The target is the ribonuclease VapC from Bacteria candidate phyla.

Target sequence: MNSVVLDTSVVIKWLNQSSEENIDKADEIMEAALRGKIKLFAPELARYECGNVLLKGKKMNPSEAQIVLGTAYALPITFISESEDMAKETFEIAFGMGITYYDAAFLCLAKKIDATLVTENIKHQAESKGIKVVSLSEYIVVS

Starting binder sequence: MEKEEFIERMAKLWEEIRSSKKLNPEDRIILMVKLRRFLRKVLGRYDPEEAEEDLAEFKEELKRLKQ

Every structure described here, and every gain, loss or lack of change, is computed rather than measured.

## Candidate 1: E8F

E8F replaces an acidic residue in the binder's first helix with an aromatic one. The starting design, which is the first incumbent, has no reliable docked position, so Glu8 has no assignable partners. The candidate underperforms in silico. It too lacks a dependable pose, leaving no contacts to explain the result.

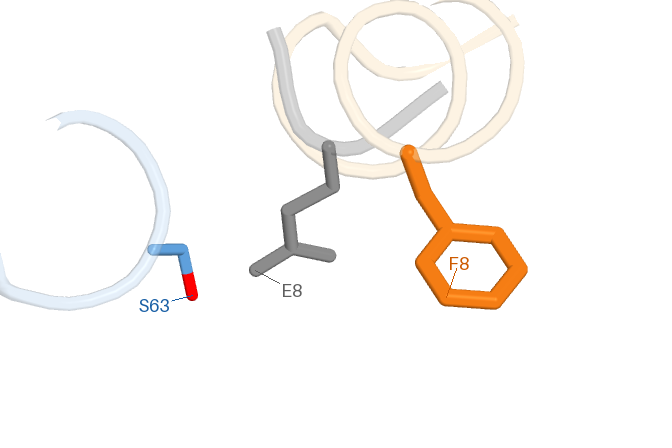
E8F near target Ser63, with the old side chain in gray, the new one in orange and target residues in blue. Dashes in these pictures mark polar contacts in a single prediction; the text goes by what most predictions agree on, which may be fewer bonds.

## Candidate 2: R37Y

R37Y exchanges a positive charge in the second helix, again without known partners, for a phenol ring. Predicted affinity falls. The binder's placement remains uncertain, so the cause cannot be traced.

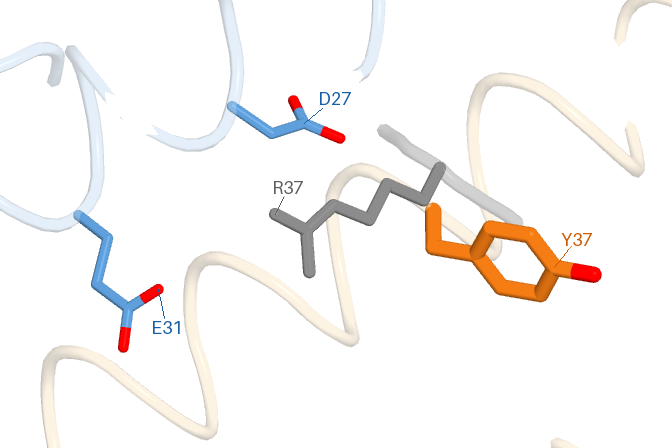
R37Y with target Asp27 and Glu31.

## Candidate 3: A11M+W14I

A11M+W14I lengthens one side chain in the first helix and removes an indole ring a turn away. Neither original residue has established contacts. Predicted affinity decreases, and with no trustworthy pose the two effects cannot be separated.

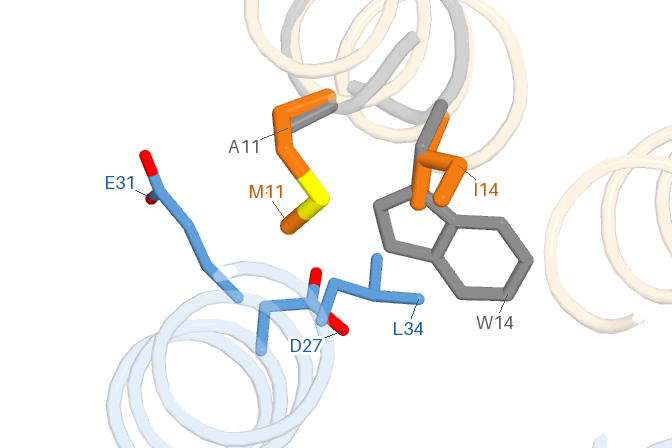
A11M+W14I with target Asp27, Glu31 and Leu34, the old binder laid onto the new pose.

## Candidate 4: R37K+R40Q

R37K+R40Q replaces two second-helix arginines of undefined role, keeping the charge at only the first. This pair underperforms the incumbent in silico. Docking is still unresolved and offers no explanation.

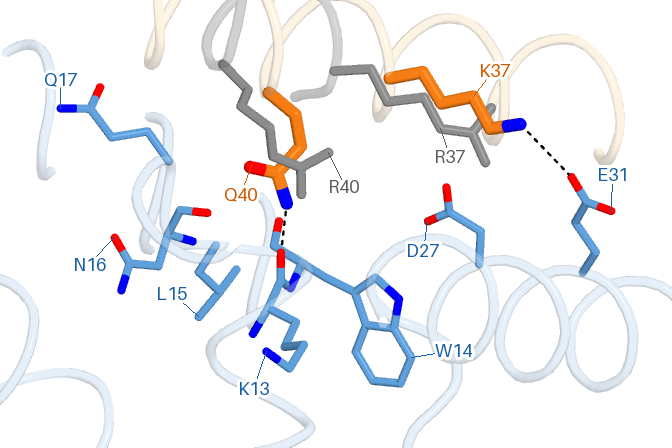
R37K+R40Q with target Lys13 through Gln17, Asp27 and Glu31.

## Candidate 5: A11R+I29V

A11R+I29V puts a long basic side chain in the first helix and trims a methyl group from the second, at positions with no known partners. Predicted affinity rises sharply, and the candidate becomes the incumbent.

The binder now adopts a defined pose. Its Arg11 lies against target Ser63, Gln66 and Ile67, and its Val29 meets target Leu34. Arginine may supply reach that alanine lacks while valine fits a hydrophobic contact, but neither mutation can be credited alone.

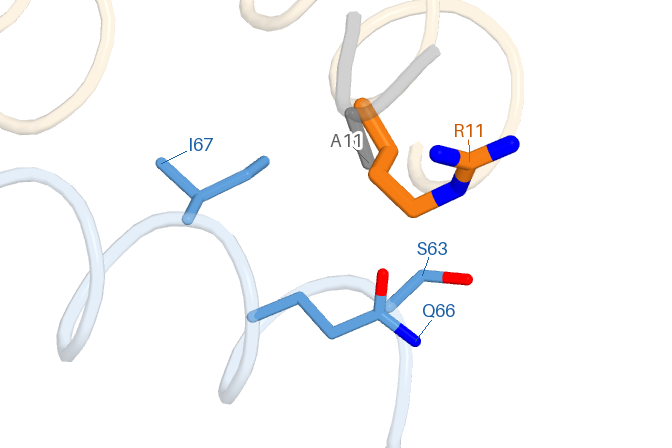
A11R with target Ser63, Gln66 and Ile67.

## Candidate 6: I30D

I30D introduces a carboxylate in the second helix, where Ile30 rests against target Glu31 and Leu34. The modelled interface deteriorates severely, and the defined pose is lost. Aspartate probably both removes hydrophobic contact with the leucine and repels the glutamate.

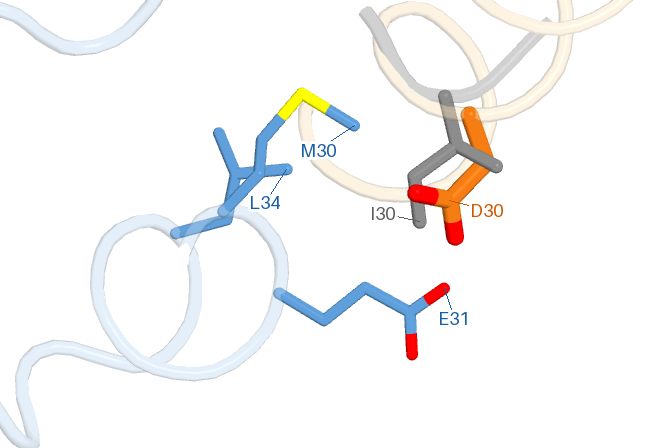
I30D with target Met30, Glu31 and Leu34, the variant laid onto the earlier design's pose.

## Candidate 7: R11M+R40Q

R11M+R40Q neutralizes two binder arginines. Arg11 contacts target Ser63, Gln66 and Ile67, while Arg40 hydrogen-bonds to target Asn16 and the Gln17 backbone. Predicted affinity decreases.

Gln40 preserves those hydrogen bonds, and Met11 gives up only Gln66. Binder Leu39 gains target Ile67, but binder Ile7 loses target Asn61, Ser63 and Glu64. The first helix may be less well seated, although which mutation is responsible is unclear.

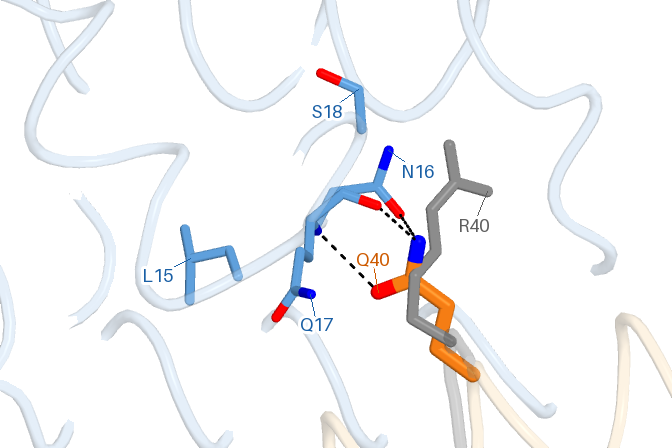
R40Q with target Leu15, Asn16, Gln17 and Ser18.

## Candidate 8: R11E+W14L

R11E+W14L reverses the charge facing target Ser63, Gln66 and Ile67. It also shrinks binder Trp14, which covers target Ile67 and Gly70 and hydrogen-bonds to Thr71. In silico, the candidate underperforms.

The binder docks differently, and neither new residue holds a consistent contact. Leucine lacks the indole's broad face and hydrogen-bond donor, which could explain the loss, but the charge reversal may contribute as well.

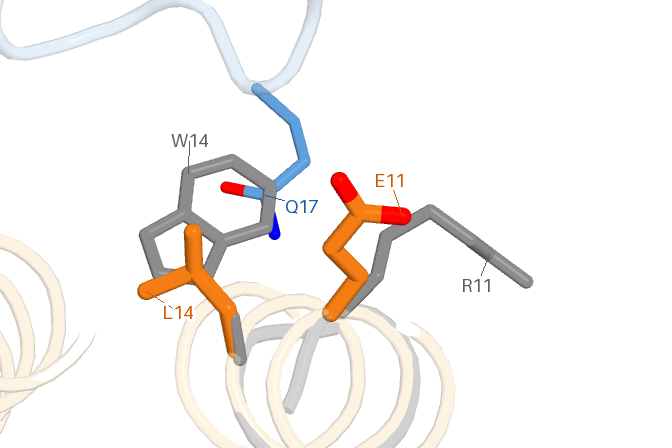
R11E+W14L near target Gln17, the old binder laid onto the new pose.

## Candidate 9: R40L

R40L places a hydrophobic residue where Arg40 hydrogen-bonds to target Asn16 and the Gln17 backbone. Predicted affinity falls steeply, and the binder no longer docks reliably. Leucine's side chain cannot donate hydrogen bonds, whereas glutamine retains them along with a defined pose in candidate 7. This target loop therefore seems to need a polar partner.

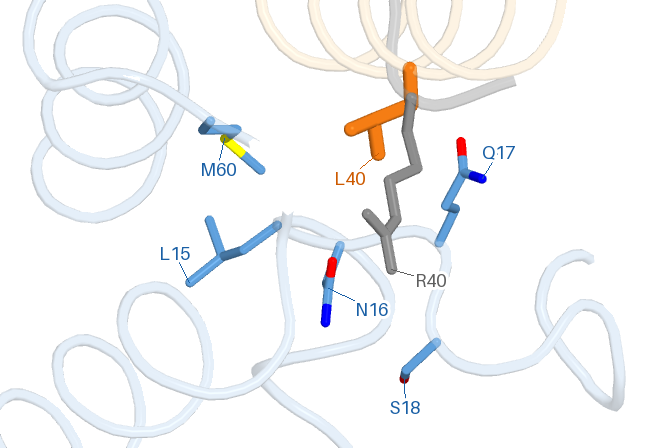
R40L with target Leu15 through Ser18 and Met60.

## Candidate 10: R36T

R36T shortens a well-connected residue in the second helix. Arg36 forms a salt bridge with target Glu64, hydrogen-bonds to Asn16 and the Leu15 backbone, and touches Leu15, Ile67 and Val68. The modelled interface improves, making this the incumbent.

Thr36 nestles against target Leu15, Val68 and Thr71 and hydrogen-bonds to the last of these. Binder Arg37 gains target Trp14, and binder Leu39 gains target Glu64 and Ile67, although the first helix sheds some contacts with target Asn61 and Ser63. A compact side chain bearing a methyl and a hydroxyl probably suits this largely hydrophobic spot and lets its neighbors settle closer.

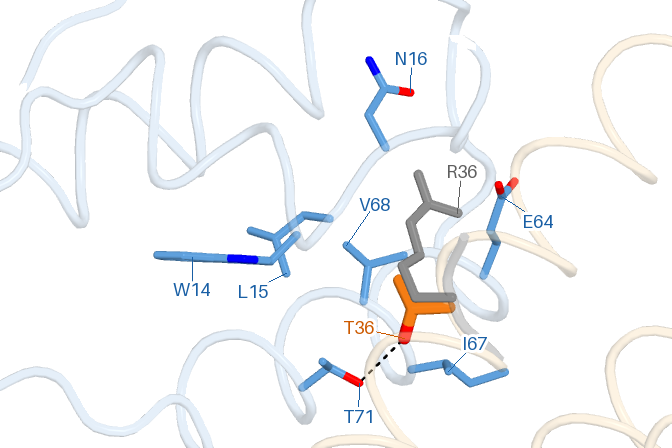
R36T with target Trp14, Leu15, Asn16, Glu64, Ile67, Val68 and Thr71.

## Candidate 11: E4A+V29W

E4A+V29W truncates binder Glu4, which only grazes target Asn61 and Ser63, and greatly enlarges binder Val29, which contacts target Leu34. Predicted affinity decreases substantially.

Ala4 has no lasting partner. Trp29 keeps target Leu34, reaches Ala74 and Pro76, and hydrogen-bonds to the Ala74 backbone, while binder Leu43 gains target Met60. However, binder Ile7, Ile30 and Leu39 lose target Ser63, Glu31 and Glu64, respectively. The bulky ring may gain local contacts at the expense of the overall fit, though its effect is not isolated.

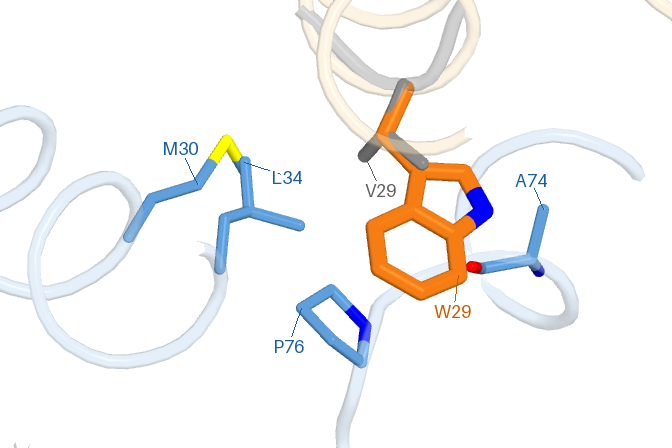
V29W with target Met30, Leu34, Ala74 and Pro76.

## Candidate 12: R40K

R40K swaps one basic residue for another. In the incumbent, Arg40 hydrogen-bonds to target Asn16, touches Gln17 and Met60, and forms a salt bridge with Glu64. Predicted affinity is essentially unchanged, and the incumbent stays.

Lys40 keeps only the interaction with target Asn16, including the hydrogen bond, and binder Thr36 loses its packing against target Thr71. Together with the leucine result, this suggests that donating to the loop matters more than the salt bridge.

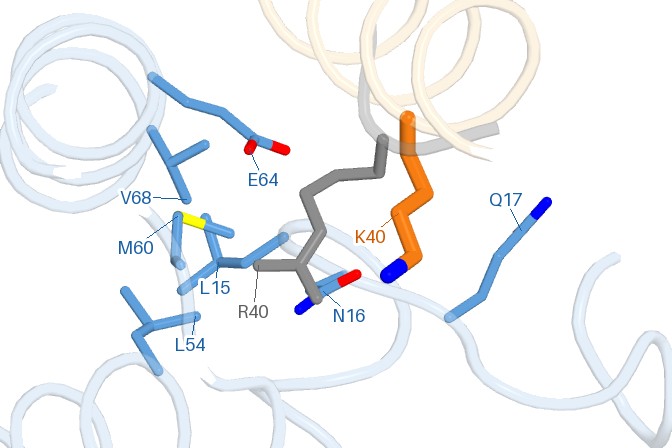
R40K with target Leu15, Asn16, Gln17, Leu54, Met60, Glu64 and Val68.

## Candidate 13: E4S+K41R

E4S+K41R alters two peripheral binder residues: Glu4 brushes target Asn61 and Ser63, and Lys41 brushes target Gln17. The candidate outperforms the incumbent in silico and replaces it.

Ser4 makes no persistent contact, and Arg41 remains marginal. Elsewhere, binder Ile7 regains target Asn61, and binder Arg40 adds a hydrogen bond to the target's Leu15 backbone. The benefit appears indirect, and the mutated residues' own contacts do not explain it.

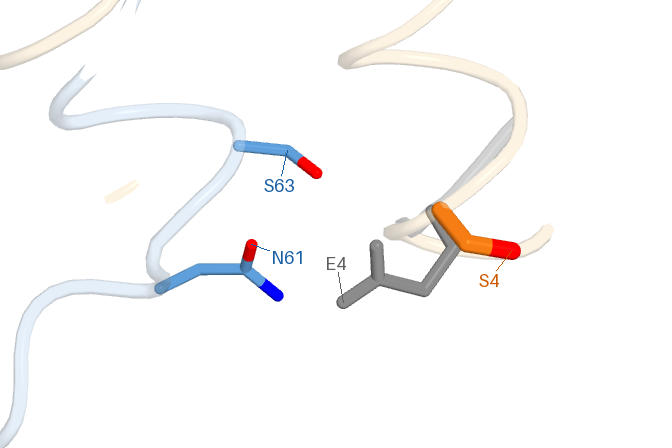
E4S with target Asn61 and Ser63.

## Candidate 14: I7T+R37P

I7T+R37P changes both helices. Binder Ile7 lies along target Asn61, Ser63 and Glu64. Binder Arg37 forms a salt bridge with target Asp27, hydrogen-bonds to the Lys13 backbone, and touches Trp14, Asn16, Gln17, Ser18 and Ile23. The modelled interface deteriorates markedly.

Thr7 merely skims target Ile67, Pro37 holds no contact, and binder Val33 loses target Met30. Proline removes the arginine's network and may distort the helix, while the smaller threonine could add to the loss.

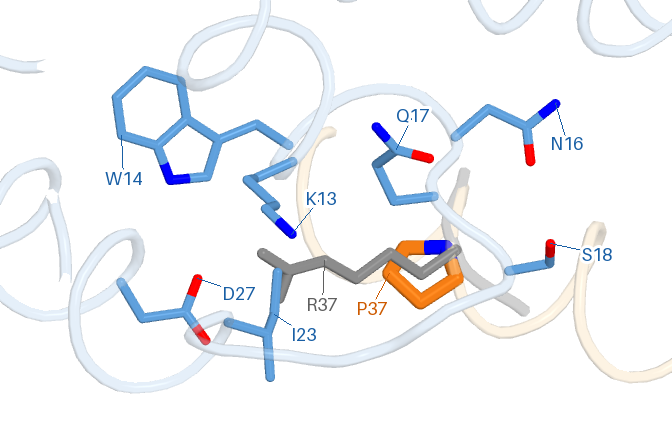
R37P with target Lys13, Trp14, Asn16, Gln17, Ser18, Ile23 and Asp27.

## Candidate 15: R11Y

R11Y substitutes an aromatic ring for binder Arg11, whose only partner is now target Ile67. Predicted affinity holds about level, so the mutation is not carried forward.

Tyr11 keeps that contact, though binder Arg40 loses its bond to the target's Leu15 backbone. Either a ring or arginine's aliphatic stem can apparently cover the isoleucine, so positive charge seems dispensable here.

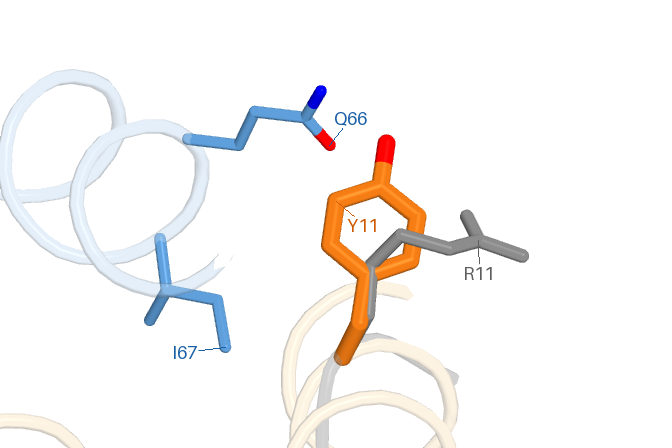
R11Y with target Gln66 and Ile67.

## Candidate 16: I7W+R37E

I7W+R37E enlarges the binder residue beside target Asn61, Ser63 and Glu64, and reverses the charge of binder Arg37, which pairs with target Asp27 and engages the neighboring loop. Predicted affinity falls by a wide margin.

Trp7 hydrogen-bonds to target Glu64 and touches Ile67, but Glu37 has no stable partner. Binder Leu39 loses target Glu64, and binder Arg40 loses the target's Leu15 backbone. Repulsion between Glu37 and target Asp27 is a plausible cause, although the tryptophan's bulk may share responsibility.

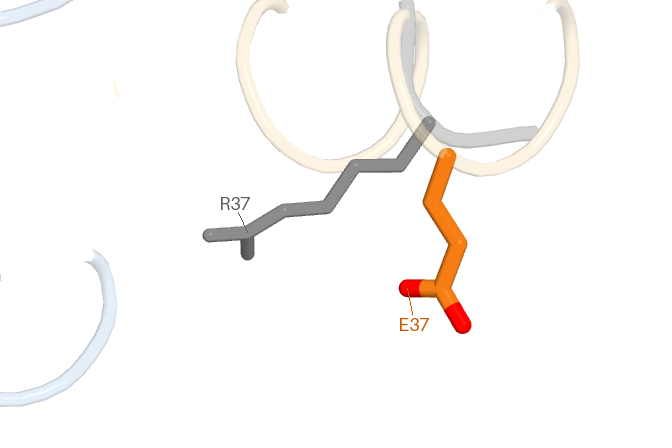
R37E, with the old binder laid onto the new pose and no target residue close enough to be drawn.

## Final design and target preferences

The best design overall is candidate 13, which carries E4S+A11R+I29V+R36T+K41R. It far outperforms the starting design in silico, and its interface is modelled with confidence.

Final binder sequence: MEKSEFIERMRKLWEEIRSSKKLNPEDRVILMVKLTRFLRRVLGRYDPEEAEEDLAEFKEELKRLKQ

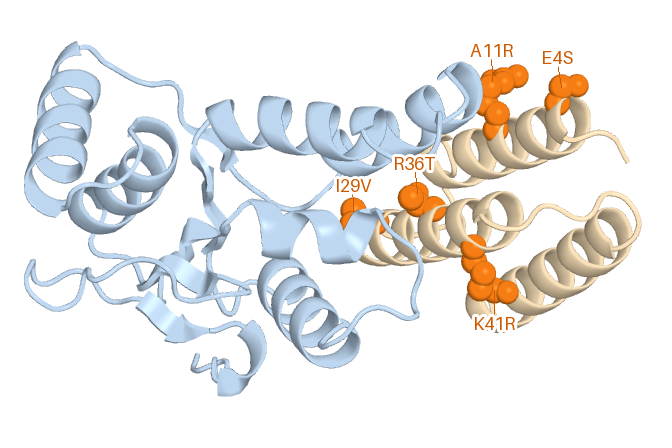
The final complex, with the target in pale blue, the binder in pale orange and side chains that differ from the start as orange spheres.

The predictions favor a second helix that matches a hydrophobic surface and an adjoining polar region. Binder Val29 and Ile30 meet target Leu34, binder Met32 meets target Ala74, and binder Val33 meets target Trp14 and Met30. Position 36 does better with compact threonine than with arginine against target Leu15, Val68 and Thr71. Further along, binder Leu39 covers target Glu64 and Ile67, and binder Leu43 also contacts that glutamate.

On the polar side, the predictions favor arginine at binder position 37, reaching target Asp27 and the Lys13 backbone. Every candidate replacing it underperforms in silico, though most carry a second mutation. Position 40 suits a long, basic hydrogen-bond donor for target Asn16, either arginine or lysine.

In the first helix, the favored arrangement keeps binder Ile7 beside target Asn61, Ser63 and Glu64, arginine or tyrosine at position 11 over target Ile67, and binder Trp14 bonded to target Thr71.

The predictions argue most clearly against aspartate at binder position 30 and leucine at 40. Paired mutations also caution against proline or glutamate at 37, tryptophan at 7 or 29, and smaller aliphatic residues at 14.